Student: What is the starting design, and how does it sit on its target?

The target is L-2,4-diaminobutyric acid acetyltransferase from Cafeteria roenbergensis: MAIFRRAANPALAACARQASTAAPSLLRLNEVVDGVRFRTPTLEDARTMFEIVTSGSLDDNSAYAYMVFSTHFASTCIVAEEPESGAPLGFVMGYCPPTDPEAFFCWQVGVTEAARGRGVARRMMESLCKGLADTSGVKYLEATVTPDNEASRRLFAGFGRRAGCPVKVTEDHFPQAMFPPGHDAEGLFRVGPFEASDIGAHDSGRA

The binder is an antibody Fv, numbered sequentially along each chain: VH: EVQLLESGGGLVQPGGSLRLSCAASGFLIRFERMSWVRQAPGKGLEWVSAIEPFEGNTYYADSVKGRFTISRDNSKNTLYLQMNSLRAEDTAVYYCAKARHKKNYLRFWGQGTLVTVSS VL: DIQMTQSPSSLSASVGDRVTITCRASQSIDDNLNWYQQKPGKAPKLLIYAASTLASGVPSRFSGSGSGTDFTLTISSLQPEDFATYYCQQDYSKIYTFGQGTKVEIK

Structure prediction before any mutation:
Amino acid sequence: MAIFRRAANPALAACARQASTAAPSLLRLNEVVDGVRFRTPTLEDARTMFEIVTSGSLDDNSAYAYMVFSTHFASTCIVAEEPESGAPLGFVMGYCPPTDPEAFFCWQVGVTEAARGRGVARRMMESLCKGLADTSGVKYLEATVTPDNEASRRLFAGFGRRAGCPVKVTEDHFPQAMFPPGHDAEGLFRVGPFEASDIGAHDSGRA
Amino acid sequence: EVQLLESGGGLVQPGGSLRLSCAASGFLIRFERMSWVRQAPGKGLEWVSAIEPFEGNTYYADSVKGRFTISRDNSKNTLYLQMNSLRAEDTAVYYCAKARHKKNYLRFWGQGTLVTVSS
Amino acid sequence: DIQMTQSPSSLSASVGDRVTITCRASQSIDDNLNWYQQKPGKAPKLLIYAASTLASGVPSRFSGSGSGTDFTLTISSLQPEDFATYYCQQDYSKIYTFGQGTKVEIK
């Protein structure tokens, strides 16, 4: 009679290991790197995040959504700012889906005009995903984008190229029929699997 | 780096008008509370006016209310002070100033521009 | 409007002296009190905000204290570069006000 059964479930073991390594990568998100401070948001960032999203094509989010993301989901979000003035440069907001906790789903990326030409969107995404890979076992970056959003498509494809990992695109992941009229279908980018050390390490040029 | 550069000062007769400009760089003025502060020759500092970020609510000192109008052009990243019905006591160096983002103290200042109201 | 009253209006001191400047608000402003230094022909420089927090790059000989209505700026050992005019200013209200200033002169 076996009173104790040892279940060799890799997912359960991964969860236990994940809890033991959480702390160090969050400390890096409050450093100035190459003239930009990266940090997690607080409630006080919510109005600024809302206002960074200019003229509302796909940004039906209410101000309330930014309050929720900057508080409940602060650890899966990032803001970028000028170090001395605190002038806002950008944000990423998203979460790790309960149904796929190895993925980070990027809900929205926004940058200001002041961030142009400085790689802020890429740097935010790489910093955030490195931290999540280290602390939460994230191995995939996901986002949905419309067909005409070239900047976002380049961001996610570029992330995969610079991490040396696959990029899988599923067009019509959110079909047009599920949206109110006037909204395109959204394709899913799924980038990975990656390790924290892969992120940004495979740039063969200064592309 | 934050830079604020005032211009538009000069000599004007009592009752005249003048518009001051403050060209901003290193940040976007639509995200920031912006203030005008003045200093008469040999006198102390006097806060004059401010405009809030976003909705752009405006506030004025009683000494200038009804005569001065603060405004901004976000596309030019420039703050303005329209001064009407000028008086001798409006003679001052005018500074634009701001806090660090989401703060209220006046951390960053321009060099000032001199307005002289004299007949 | 919130009135800010500084004392003294001027003082004479020697290098190495301890200097104290006071500021009184006409109503409670909690800790919403800032101190500025200004030298002739220059824009003001922030020294202290939130009554007691030293601004970046400001020497530790400067300190601020107080809350409510009564506030103090202290220079623990006056240096030659500290001869200037000092202003308090409240940011409790949307309408800011300055004290009238305190001129610190060499004795």

Tutor: Nothing here has been made or measured; structures and outcomes alike are computed. The heavy chain makes the contacts. In CDR-H3, heavy-chain R100, H101 and F108 meet the target's acidic stretch from E81 to P88. Heavy-chain F31, F54 and E55 face the target helix carrying R47, T48 and E51.

Student: The first step changes heavy-chain F to Y at position 27 and F to W at position 108. F27 grazes target A87, and F108 rests on target E84 and S85. Can this be regarded as beneficial?

Tutor: Yes, it is predicted to help, and this becomes the working design. Both new rings keep the old contacts, and heavy-chain L28 gains target A114. The larger tryptophan may cover the loop better, but neither mutation can be credited alone.

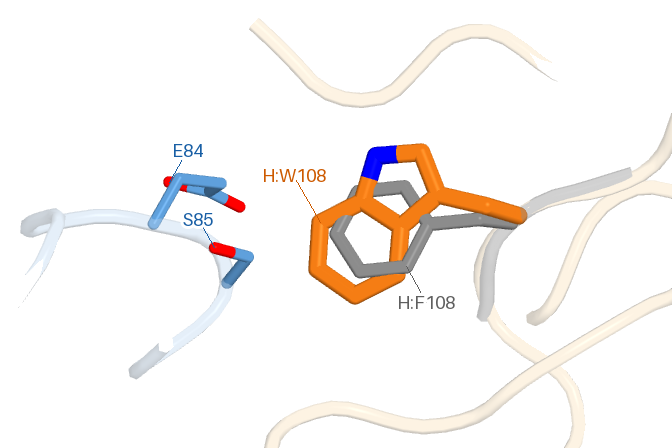
Heavy-chain F to W at position 108 beside target E84 and S85, with the old side chain gray, the new one orange and the target blue. The close-ups each come from a single predicted structure, whose polar contacts are dashed; the text follows the consensus of the predictions, so the two can differ.

Student: Explain what heavy-chain Y to P at position 27 and W to F at position 108 do, at those same contacts.

Tutor: They greatly impair predicted binding, and no reliable pose emerges. The starting design already has F108, so I suspect proline, whose rigid backbone could distort CDR-H1.

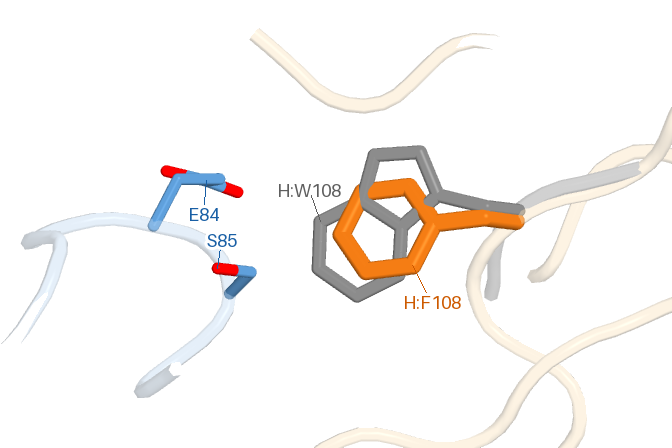
Heavy-chain W to F at position 108, overlaid on the earlier pose, near target E84 and S85.

Student: Next come heavy-chain L to T at position 28 and K to N at position 102, with light-chain N to D at position 32. L28 touches target T112 and A114, K102 hydrogen-bonds to the target E44 backbone, and N32 has no stable contact. Should binding hold, rise or fall?

Tutor: It is predicted to rise, and all three mutations enter the working design. N102 keeps the hydrogen bond, while T28 and D32 make no lasting contact. Heavy-chain R30 gains a salt bridge to target E51, and heavy-chain F31 leaves target T112. The contacts do not reveal which mutation helps.

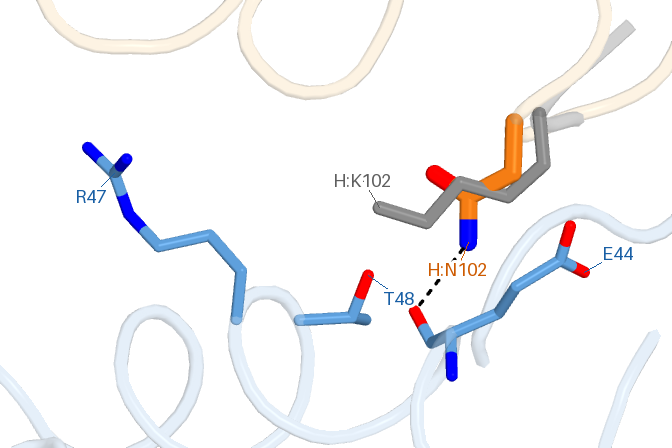
Heavy-chain K to N at position 102, with target E44, R47 and T48.

Student: Take heavy-chain R to Y at position 100, N to L at position 102 and W to F at position 108. Although near target R37, R100 forms a salt bridge with target E81, hydrogen-bonds to the P83 and E84 backbone, and lies against S85 and G86. N102 holds target E44, and W108 covers E84 and S85. Is this beneficial?

Tutor: No, it is predicted to be highly detrimental. Y100 and F108 still lie against the loop and L102 against E44, but the salt bridge and those hydrogen bonds disappear. Packing probably cannot replace arginine's polar grip.

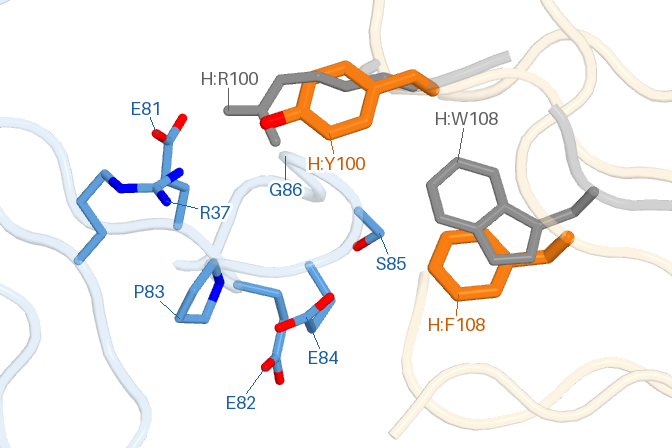
Heavy-chain R to Y at position 100 and W to F at position 108, with target R37 and E81 through G86.

Student: What do heavy-chain R to S at position 100 and N to E at position 102 do, replacing the partners of target E81 and E44?

Tutor: Predicted binding drops sharply, with no dependable placement. Serine is probably too short to reach E81, and glutamate brings negative charge toward an acidic patch.

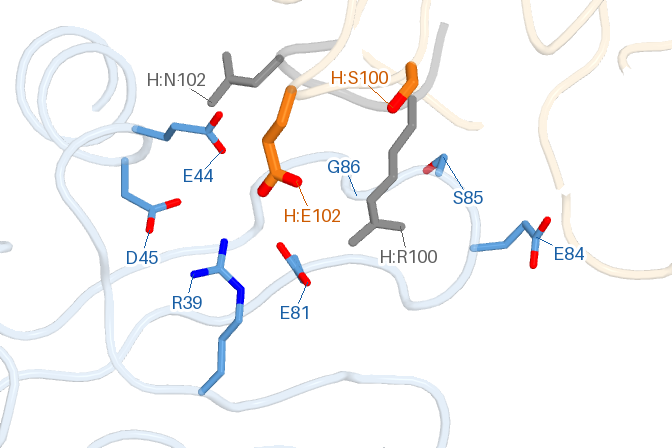
Heavy-chain R to S at position 100 and N to E at position 102, overlaid on the earlier pose, near target E44, D45 and E81.

Student: Consider heavy-chain F to L at position 31, N to L at position 102 and W to F at position 108. F31 nestles among target T48, E51, I52 and P88; the others meet E44 and the E84 loop. Is binding kept, gained or lost?

Tutor: It is expected to stay about the same, so the working design stands. L31 retains only P88, L102 brushes E44 and T48, and F108 retains S85. New contacts may compensate: heavy-chain R30 bonds to the target E51 backbone, and heavy-chain H101 leans on T48. This also points to Y100 as the earlier problem, since L102 and F108 are tolerated here.

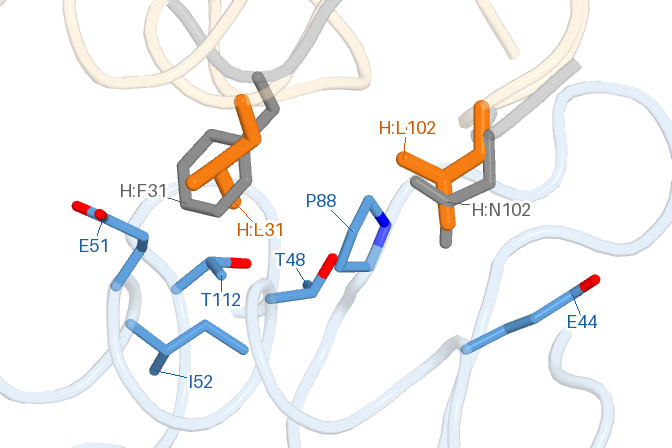
Heavy-chain F to L at position 31 and N to L at position 102, with target E44, T48, E51, I52 and P88.

Student: Would heavy-chain P to L at position 53 and R to H at position 100, plus light-chain K to F at position 94, be beneficial? Of these, only R100 holds the target steadily, around E81.

Tutor: No, the prediction is far worse, and the pose is uncertain. Histidine is shorter than arginine and mostly neutral, a plausible cause, though the other mutations could contribute.

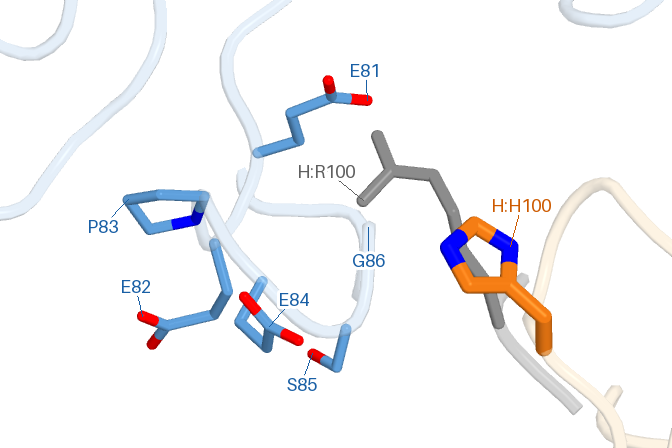
Heavy-chain R to H at position 100, overlaid on the earlier pose, beside target E81 through G86.

Student: Explain the effect of heavy-chain F to L at position 31, F to V at position 54 and K to V at position 103. F31 sits by target I52 and P88, F54 lies on R47 and E51, and K103 skims E44.

Tutor: They severely weaken predicted binding, leaving no trustworthy pose. L31 is tolerated in another combination, so suspicion falls on V103 or on V54, which offers the helix less surface than a ring.

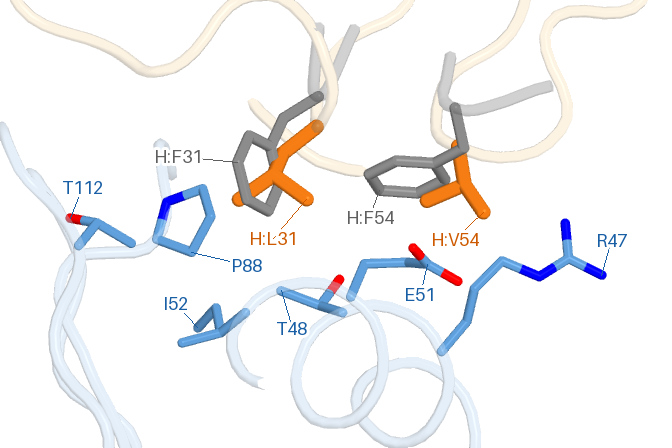
Heavy-chain F to L at position 31 and F to V at position 54, with target R47, E51, I52 and P88.

Student: What is expected from heavy-chain F to A at position 54 and R to K at position 100, the residues on target R47 and E81?

Tutor: A large loss of binding is likely, and the complex is not convincingly placed. Alanine removes the ring and lysine offers fewer hydrogen-bond donors; either could matter.

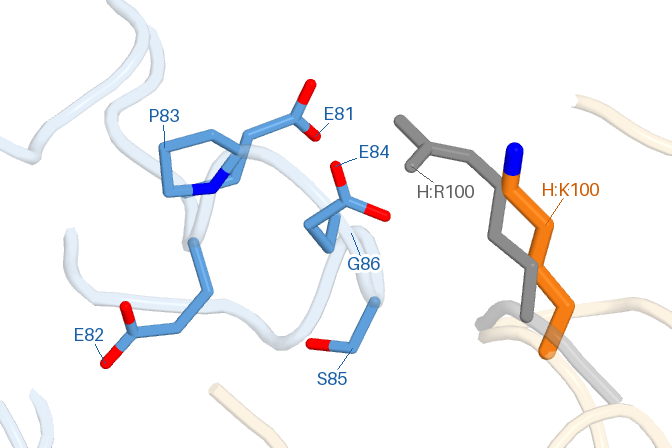
Heavy-chain R to K at position 100, beside target E81 through G86.

Student: Do heavy-chain Y to F at position 27, F to R at position 54 and W to Y at position 108 help? The old residues meet target A87, the R47 helix and the E84 loop, respectively.

Tutor: No, they are predicted to do great harm, with no settled pose. The aromatic swaps are conservative, so R54 is the likelier cause, putting positive charge beside target R47.

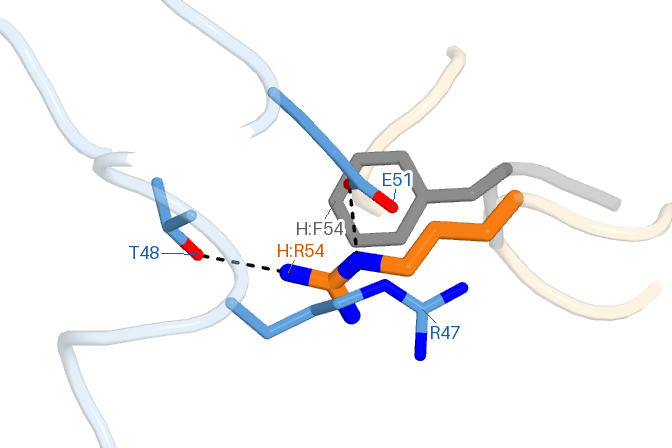
Heavy-chain F to R at position 54, with target R47, T48 and E51.

Student: Explain heavy-chain E to S at position 55 and W to F at position 108, with light-chain I to L at position 95. E55 forms a salt bridge with target R47, W108 covers E84 and S85, and I95 has no regular partner.

Tutor: They strongly impair modelled binding. S55 and L95 make no stable contact, and F108 keeps only S85, although heavy-chain F31 regains target T112. The lost salt bridge is the likeliest explanation, but it is not isolated.

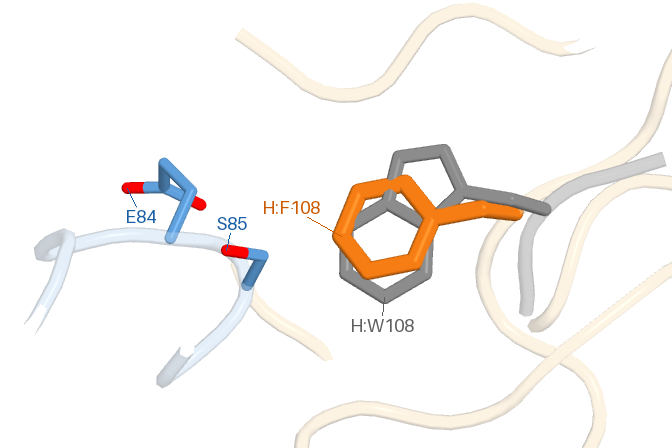
Heavy-chain W to F at position 108, beside target E84 and S85.

Student: Does heavy-chain R to K at position 100 alone, at the target's E81 loop, keep, gain or lose binding?

Tutor: It is predicted to lose a great deal. Lysine touches only S85, without the salt bridge or backbone hydrogen bonds. Charge alone seems insufficient; arginine's broad guanidinium group can apparently engage several oxygens at once.

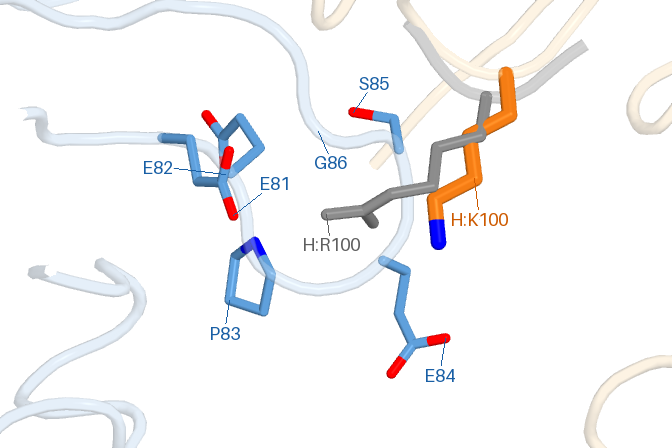
Heavy-chain R to K at position 100, with target E81 through G86.

Student: Are heavy-chain F to W at position 54, R to Y at position 100 and H to L at position 101 beneficial? F54 and R100 meet target R47 and E81. H101 hydrogen-bonds to target T48, pairs backbones with S85, and touches G86 and P88.

Tutor: No, predicted binding is much poorer, with no credible pose. Losing arginine could suffice, and leucine's side chain cannot hydrogen-bond to T48. W54 cannot be judged separately.

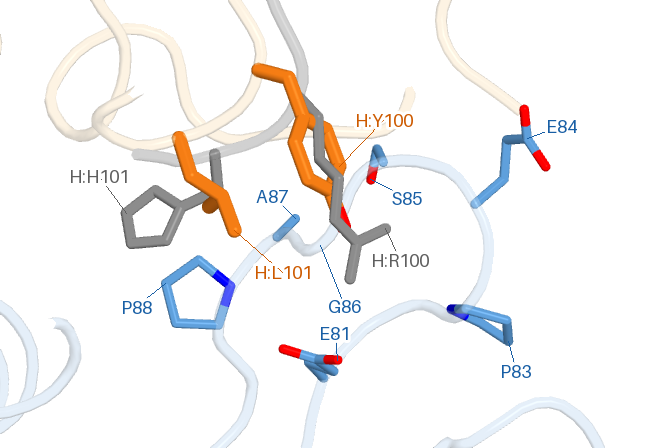
Heavy-chain R to Y at position 100 and H to L at position 101, overlaid on the earlier pose, near target E81, S85 and P88.

Student: What does heavy-chain T to L at position 28 do? T28 has no persistent contact.

Tutor: It enhances predicted binding and joins the working design. The restored leucine rests on target E113 and A114. Heavy-chain R30 switches its salt bridge from target E51 to E113, while heavy-chain F31 gains T112 and H101 packs against T48. The larger nonpolar side chain probably settles CDR-H1 onto this patch.

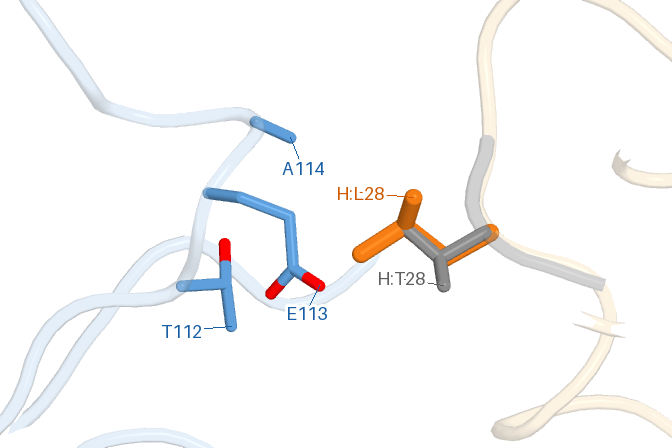
Heavy-chain T to L at position 28, with target T112, E113 and A114.

Student: And heavy-chain Y to K at position 27, where the ring just brushes target A87: is binding kept, gained or lost?

Tutor: A large loss is predicted, and the placement becomes unreliable. So light a contact does not explain that. The ring may instead support the shape of CDR-H1, which would also fit the proline result.

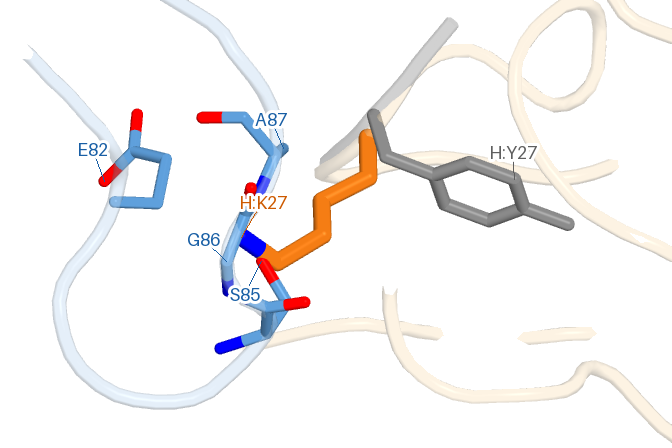
Heavy-chain Y to K at position 27, overlaid on the earlier pose, near target E82, S85, G86 and A87.

Student: Which design is best overall?

Tutor: The working design with leucine restored, which has a confidently modelled interface and is predicted to bind far better than the start. It carries heavy-chain Y27, N102 and W108, and light-chain D32.

Its sequence is: VH: EVQLLESGGGLVQPGGSLRLSCAASGYLIRFERMSWVRQAPGKGLEWVSAIEPFEGNTYYADSVKGRFTISRDNSKNTLYLQMNSLRAEDTAVYYCAKARHNKNYLRWWGQGTLVTVSS VL: DIQMTQSPSSLSASVGDRVTITCRASQSIDDDLNWYQQKPGKAPKLLIYAASTLASGVPSRFSGSGSGTDFTLTISSLQPEDFATYYCQQDYSKIYTFGQGTKVEIK

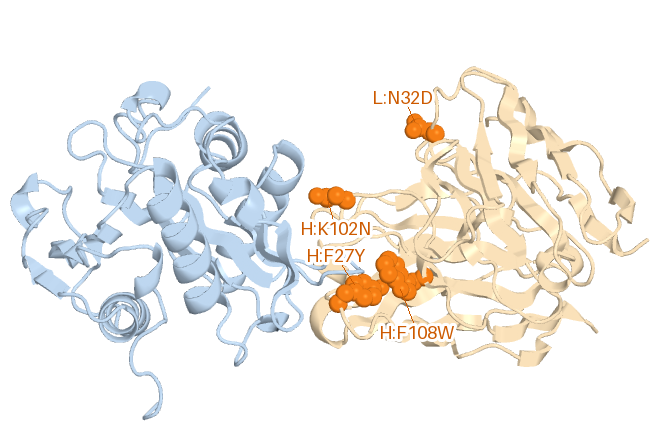
The final complex, with the target pale blue, the binder pale orange and side chains that differ from the start as orange spheres.

Student: What does this target want from a binder?

Tutor: The predictions most clearly favor three heavy-chain features: arginine at position 100 for the target's E81 loop, leucine at position 28 against E113 and A114, and an aromatic ring at position 27. With less direct evidence, they favor heavy-chain F54 and an acidic E55 at target R47, H101 between target T48 and the loop, and R30 near target E113. Heavy-chain F31, N102 and W108 suit their sites but appear more replaceable.

They argue against replacing heavy-chain R100, even with lysine, and against lysine or proline at position 27. Small or positive side chains at heavy-chain position 54, and removing the charge at position 55, also look risky, though those mutations appear only in combinations.